Tuning a nanobody against an archaeal PIN domain

A patch of protein surface that mixes hydrophobic side chains, positive charges and a loop rich in polar groups poses an awkward problem. A binder has to cover the greasy parts without stranding the polar ones away from water. Such a site lies on our target, a PIN domain-containing protein from Candidatus Woesearchaeota archaeon. All structures and binding outcomes here come from computation, and none is measured.

The target sequence is: MNYFFDTYALIELIEGNEQYKKYFSETVITLRDNLAEMYYFLLKTYGEKKALFYCEKFSRIVVDFPLSAISKAMLFRYANKKKKLSYIDSFGYTYALEHDLAFVTGDRAFKGMKNVEIVR

The starting nanobody is: QVQLVESGGGLVQAGGSLRLSCAASGYSVDDLDVGWYRQAPGKERELVAGIDALVDIAYYADSVKGRFTISRDNAKNTVYLQMNSLKPEDTAVYYCAAFTLGEGRKAYWGQGTQVTVSS

Residues are numbered sequentially along each chain, without an antibody numbering scheme. At the start, the binder's CDR2 uses L54 and V55 to cover target L13, I14, Y54, F58 and I61. In CDR1, D30 and D31 form salt bridges with target K57 and R60. Binder D33, L47 and Y59 gather around target F24, while CDR3 reaches from the neighbouring loop to V63. Each candidate is made from the running best and compared with it, and mutations always refer to the binder.

G102R, in CDR3, is predicted to be damaging. The glycine only grazes target T27, V28, I29, R60 and I61, and with arginine there the model finds no reliable binding pose. A long, positive side chain may have too little room here, especially near target R60. The starting design remains the running best.

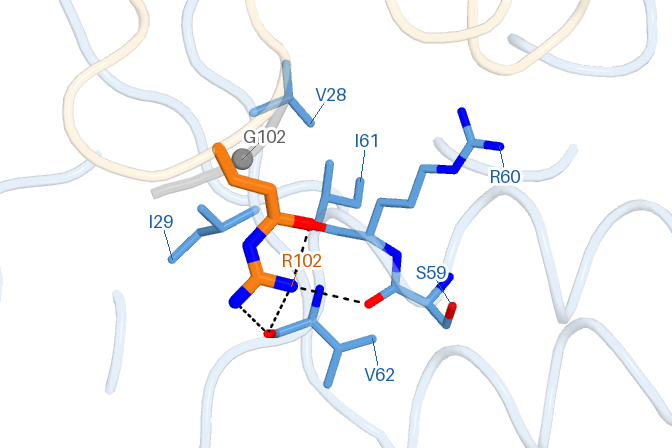
G102R beside target V28, I29, R60 and I61, with the old side chain in gray, the new one in orange and target residues in blue. These views use one predicted model apiece and draw its polar contacts as dashes; some don't hold up in repeat predictions, and the text doesn't count them.

V55T, in CDR2, brings a large predicted gain. Valine packs against target L13, I14, Y54 and F58, and threonine keeps all of these except Y54. Elsewhere, binder D62 gains a salt bridge with target K21, while D30 loses its bridge with K57. Threonine has valine's branched shape with a hydroxyl replacing a methyl, which might suit a partly exposed position, but the contacts do not explain so large an effect. V55T is carried forward.

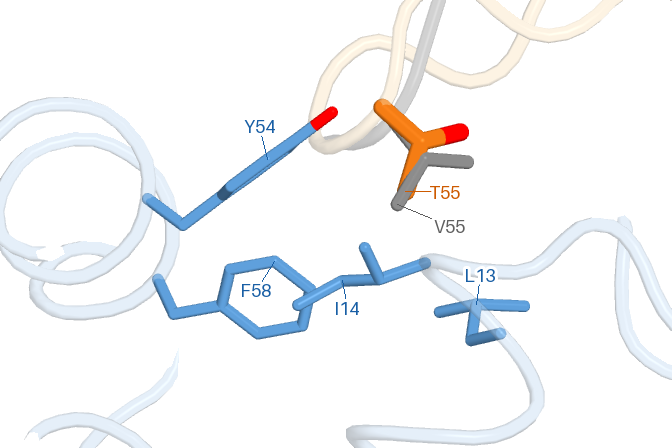
V55T with target L13, I14, Y54 and F58.

With D52N/I57V/R105H, the modelled interface improves. In CDR2, N52 stays as marginal to target L13 and F24 as the aspartate, while V57 settles against G16, which isoleucine only brushes. In CDR3, R105 hydrogen-bonds to the backbone of target F24 and E26; H105 instead bonds to the backbone of S25 and to T27, on which it also packs. Binder Y37 gains a hydrogen bond to S25, and F99 packs on the same residue. A compact histidine may fit this polar stretch well, but no single mutation can take the credit. All three join the running best.

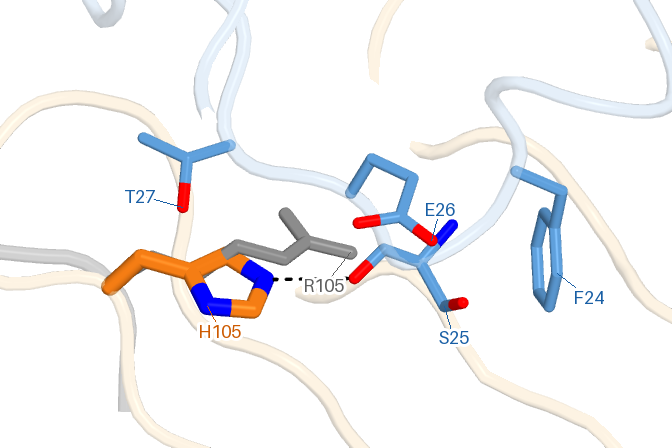
R105H with target F24, S25, E26 and T27.

L54M leaves predicted affinity about the same. Methionine preserves leucine's packing on target F58 and I61 and also reaches K57. Either hydrophobic side chain seems able to cover this patch, and the extra contact earns nothing evident, so L54 stays.

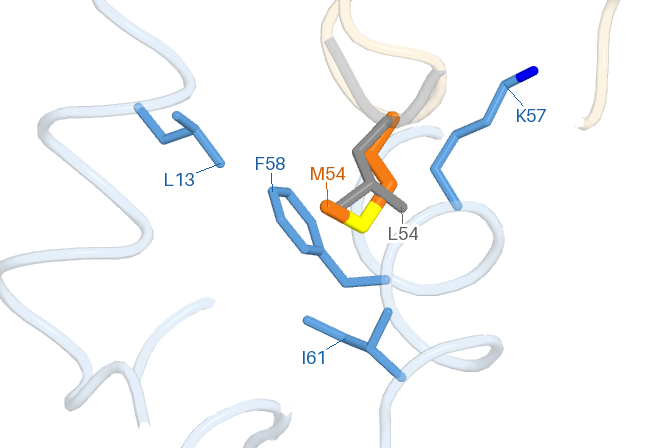
L54M with target L13, K57, F58 and I61.

N52Q is predicted to be tolerated. Asparagine lies at the fringe of target L13 and F24, and the longer glutamine packs on L13. The position appears to have room for either amide, and the running best keeps N52.

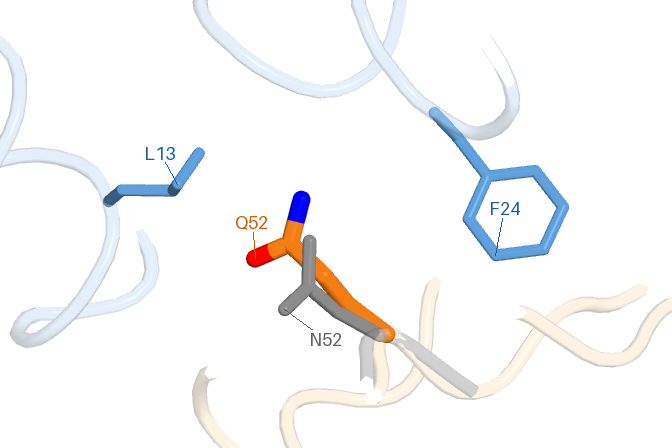
N52Q near target L13 and F24.

D31Q/V34W/E103L is less likely to bind, by the model. Neutral Q31 gives up the salt bridge with target R60. In CDR1, W34 makes no more than valine's glancing contact with F24, while in CDR3, L103 adds target I29 to the existing packing on V63. Hydrogen bonds from binder Y37 to S25 and from H105 to T27 disappear. The lost polar contacts may outweigh the added packing, though the blame cannot be divided. None of these mutations is kept.

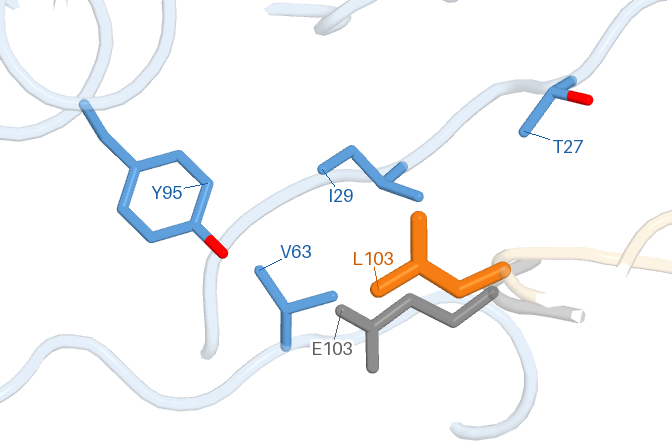
E103L with target T27, I29, V63 and Y95.

G102A gives a predicted loss. Alanine holds no steady contact with the target where glycine skims the surface, and neighbouring binder E103 comes off target V63. Since a methyl group and an arginine both fare poorly, charge cannot be the whole explanation. The loop probably needs glycine's small size or its backbone freedom, and G102 stays.

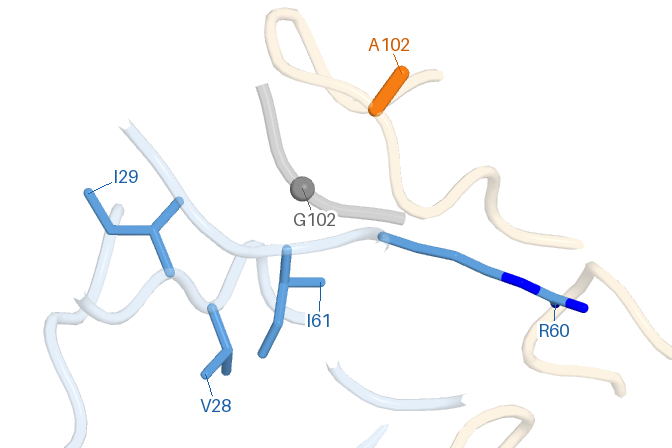
G102A near target V28, I29, R60 and I61.

D33N, in CDR1, is predicted to be advantageous. Aspartate packs on target F24; asparagine does so too and adds a hydrogen bond to its backbone. An amide can donate a hydrogen bond, which a charged carboxylate cannot, and it is probably easier to bury beside an aromatic ring. Binder F99 now packs on F24 as well, although Y59 leaves it and Y37 loses its bond to S25. The running best takes on D33N.

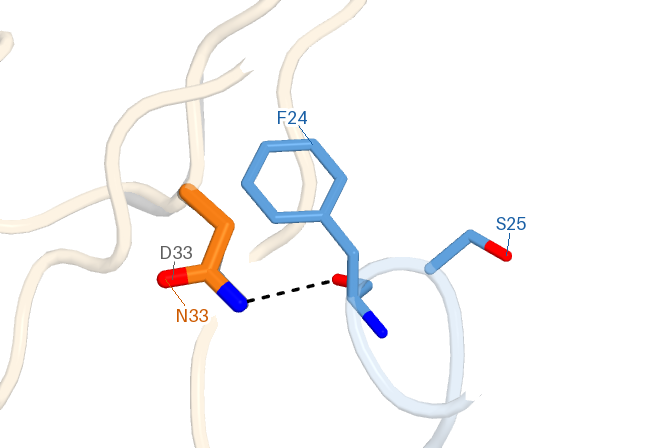
D33N with target F24 and S25.

With L54D, predicted affinity decreases sharply. Leucine rests on target F58 and I61, whereas aspartate finds no lasting contact. Set beside the tolerated methionine, this suggests that the position needs hydrophobic bulk, which a short, charged side chain cannot supply. L54 is retained.

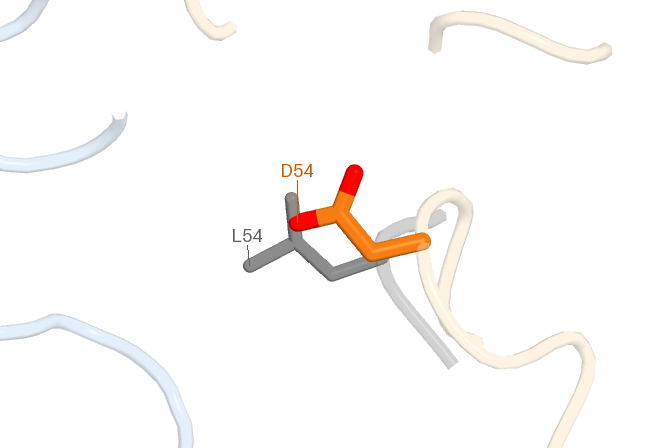
L54D, shown with the earlier binder superimposed on the new pose and no target residues drawn.

V34A makes little difference to the prediction. Valine and alanine both make only faint contact with target F24, and binder Y37 picks up packing on that ring. This side chain seems to contribute little directly, and the running best is unchanged.

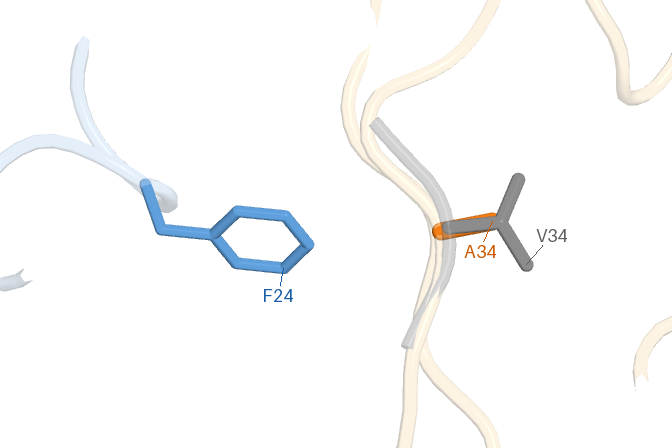
V34A near target F24.

F99L/G102S/E103S produces a large predicted loss. In the running best, F99 packs on target F24 and S25, G102 passes close to the surface and E103 rests on V63. With all three CDR3 residues replaced, the model cannot place the binder with confidence. The earlier results make the loss of glycine a suspect, but this candidate cannot separate the causes, and it is set aside.

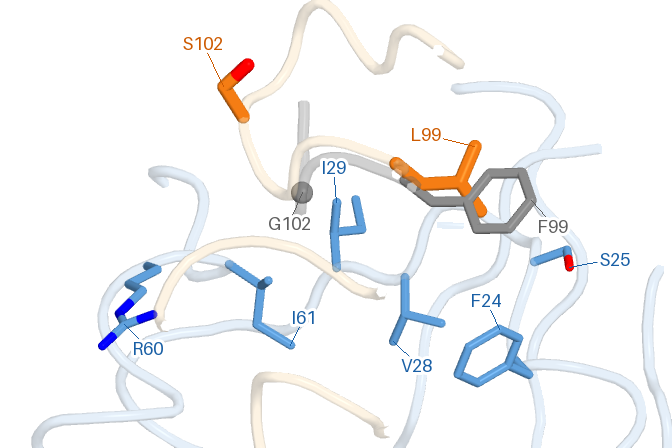
F99L and G102S with target F24, S25, V28, I29, R60 and I61.

With F99L alone, the modelled interface deteriorates greatly. Leucine still packs on target F24 and S25, as phenylalanine does, but binder H105 loses its hydrogen bond to the S25 backbone. The flat aromatic ring may support the surrounding loop in a way that leucine cannot, although the contact changes are small for such a drop. This mutation could by itself account for much of the preceding loss. F99 stays.

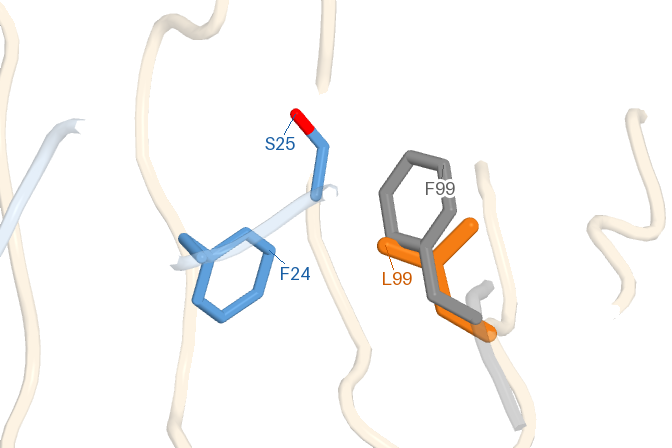
F99L with target F24 and S25.

D31E/G50S/T55S is far less likely to bind, by the model. E31 keeps its negative charge but only packs on target R60, without the salt bridge. In CDR2, S50 presses on F24, which glycine merely grazes. S55 keeps L13 and gains a backbone hydrogen bond to target Y54, but loses threonine's packing on I14 and F58.

The changes spread further. Binder A53 gains a backbone bond to target K57 and L54 reaches L13, but binder R72 comes near the like-charged K57, and the bonds from Y60 to K21 and from H105 to T27 are lost. This looks like a shifted fit, for which no one mutation can be blamed. The candidate is dropped.

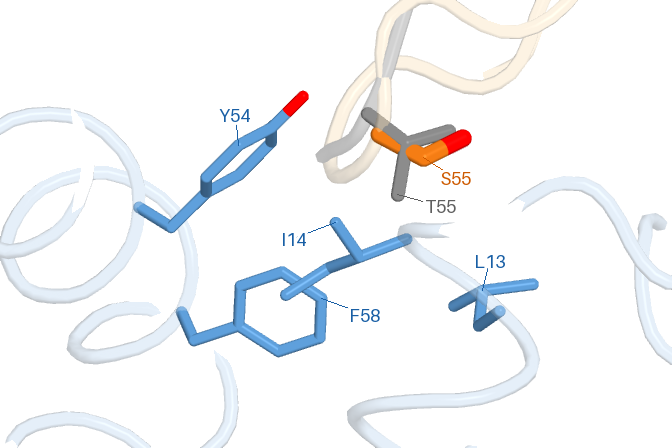
T55S with target L13, I14, Y54 and F58.

V57L brings neither a clear predicted gain nor a loss. Leucine trades valine's packing on target G16 for light contact with L13, I14 and G16. Binder A53 gains a backbone hydrogen bond to target K57, D56 forms a salt bridge with that lysine, and Y59 returns to F24. Added contacts evidently need not add up to a better design, and V57 stays.

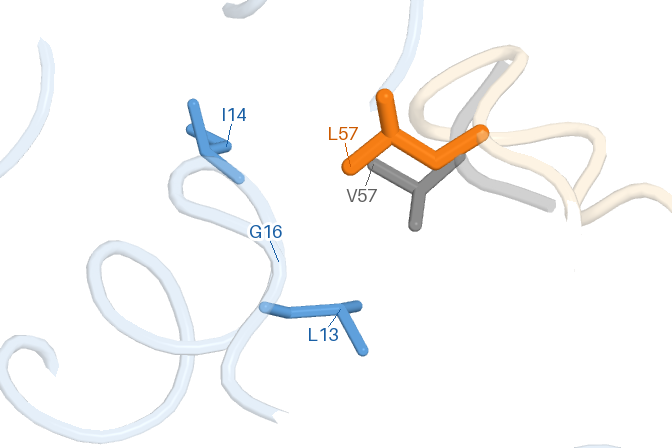
V57L with target L13, I14 and G16.

E103R is predicted to be tolerated. Both glutamate and arginine pack on target V63. Since reversing the charge changes so little, the contact probably relies on the hydrocarbon part of the side chain. The running best keeps E103.

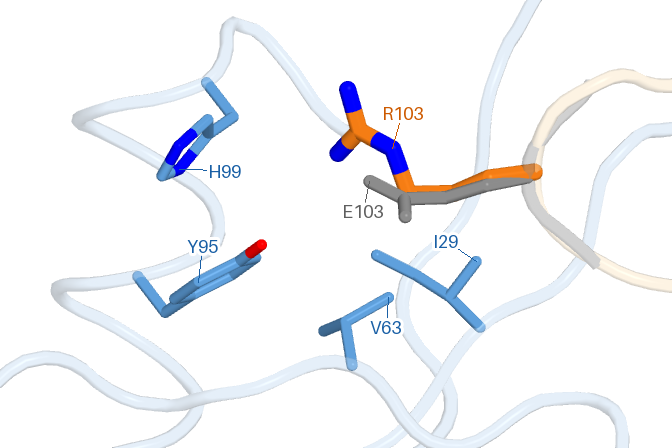
E103R with target I29, V63, Y95 and H99.

With F99M, predicted affinity decreases. Methionine keeps phenylalanine's contact with target S25 but loses F24, and binder H105 no longer packs on E26. The loss is milder than with leucine, yet neither substitute matches the ring, which suggests that shape matters here as well as hydrophobicity. F99 is retained.

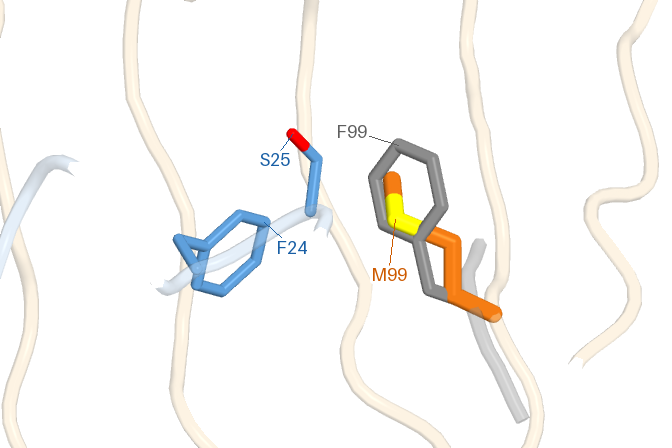
F99M with target F24 and S25.

The overall best design carries D33N/D52N/V55T/I57V/R105H. It is far more likely to bind than the starting nanobody, by the model, and its interface is predicted with confidence.

Its sequence is: QVQLVESGGGLVQAGGSLRLSCAASGYSVDDLNVGWYRQAPGKERELVAGINALTDVAYYADSVKGRFTISRDNAKNTVYLQMNSLKPEDTAVYYCAAFTLGEGHKAYWGQGTQVTVSS

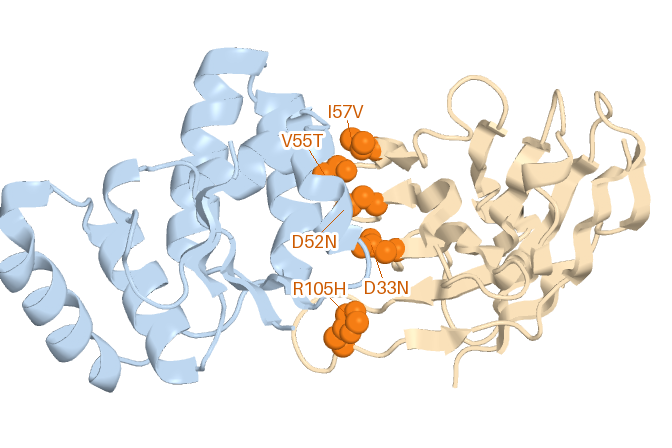
The final complex, with the target in pale blue, the binder in pale orange and side chains that differ from the start as orange spheres.

For this target, the predictions favor covering the hydrophobic patch with leucine or methionine at binder position 54, against target F58 and I61, and with threonine at 55, against L13, I14 and F58. Around target F24 and S25, they favor the aromatic F99 and the hydrogen-bond donor N33. Binder H105 bonds to target S25 and T27, and D31 pairs with R60, though neither is tested by a lone mutation. Framework residues L47 and Y60 help hold the region around target K21, and K65 pairs with E18.

Binder positions 34, 52, 57 and 103 each tolerate the single substitution tried. The predictions argue against aspartate at 54, leucine or methionine in place of the ring at 99, and adding a side chain to G102, even one as small as a methyl group.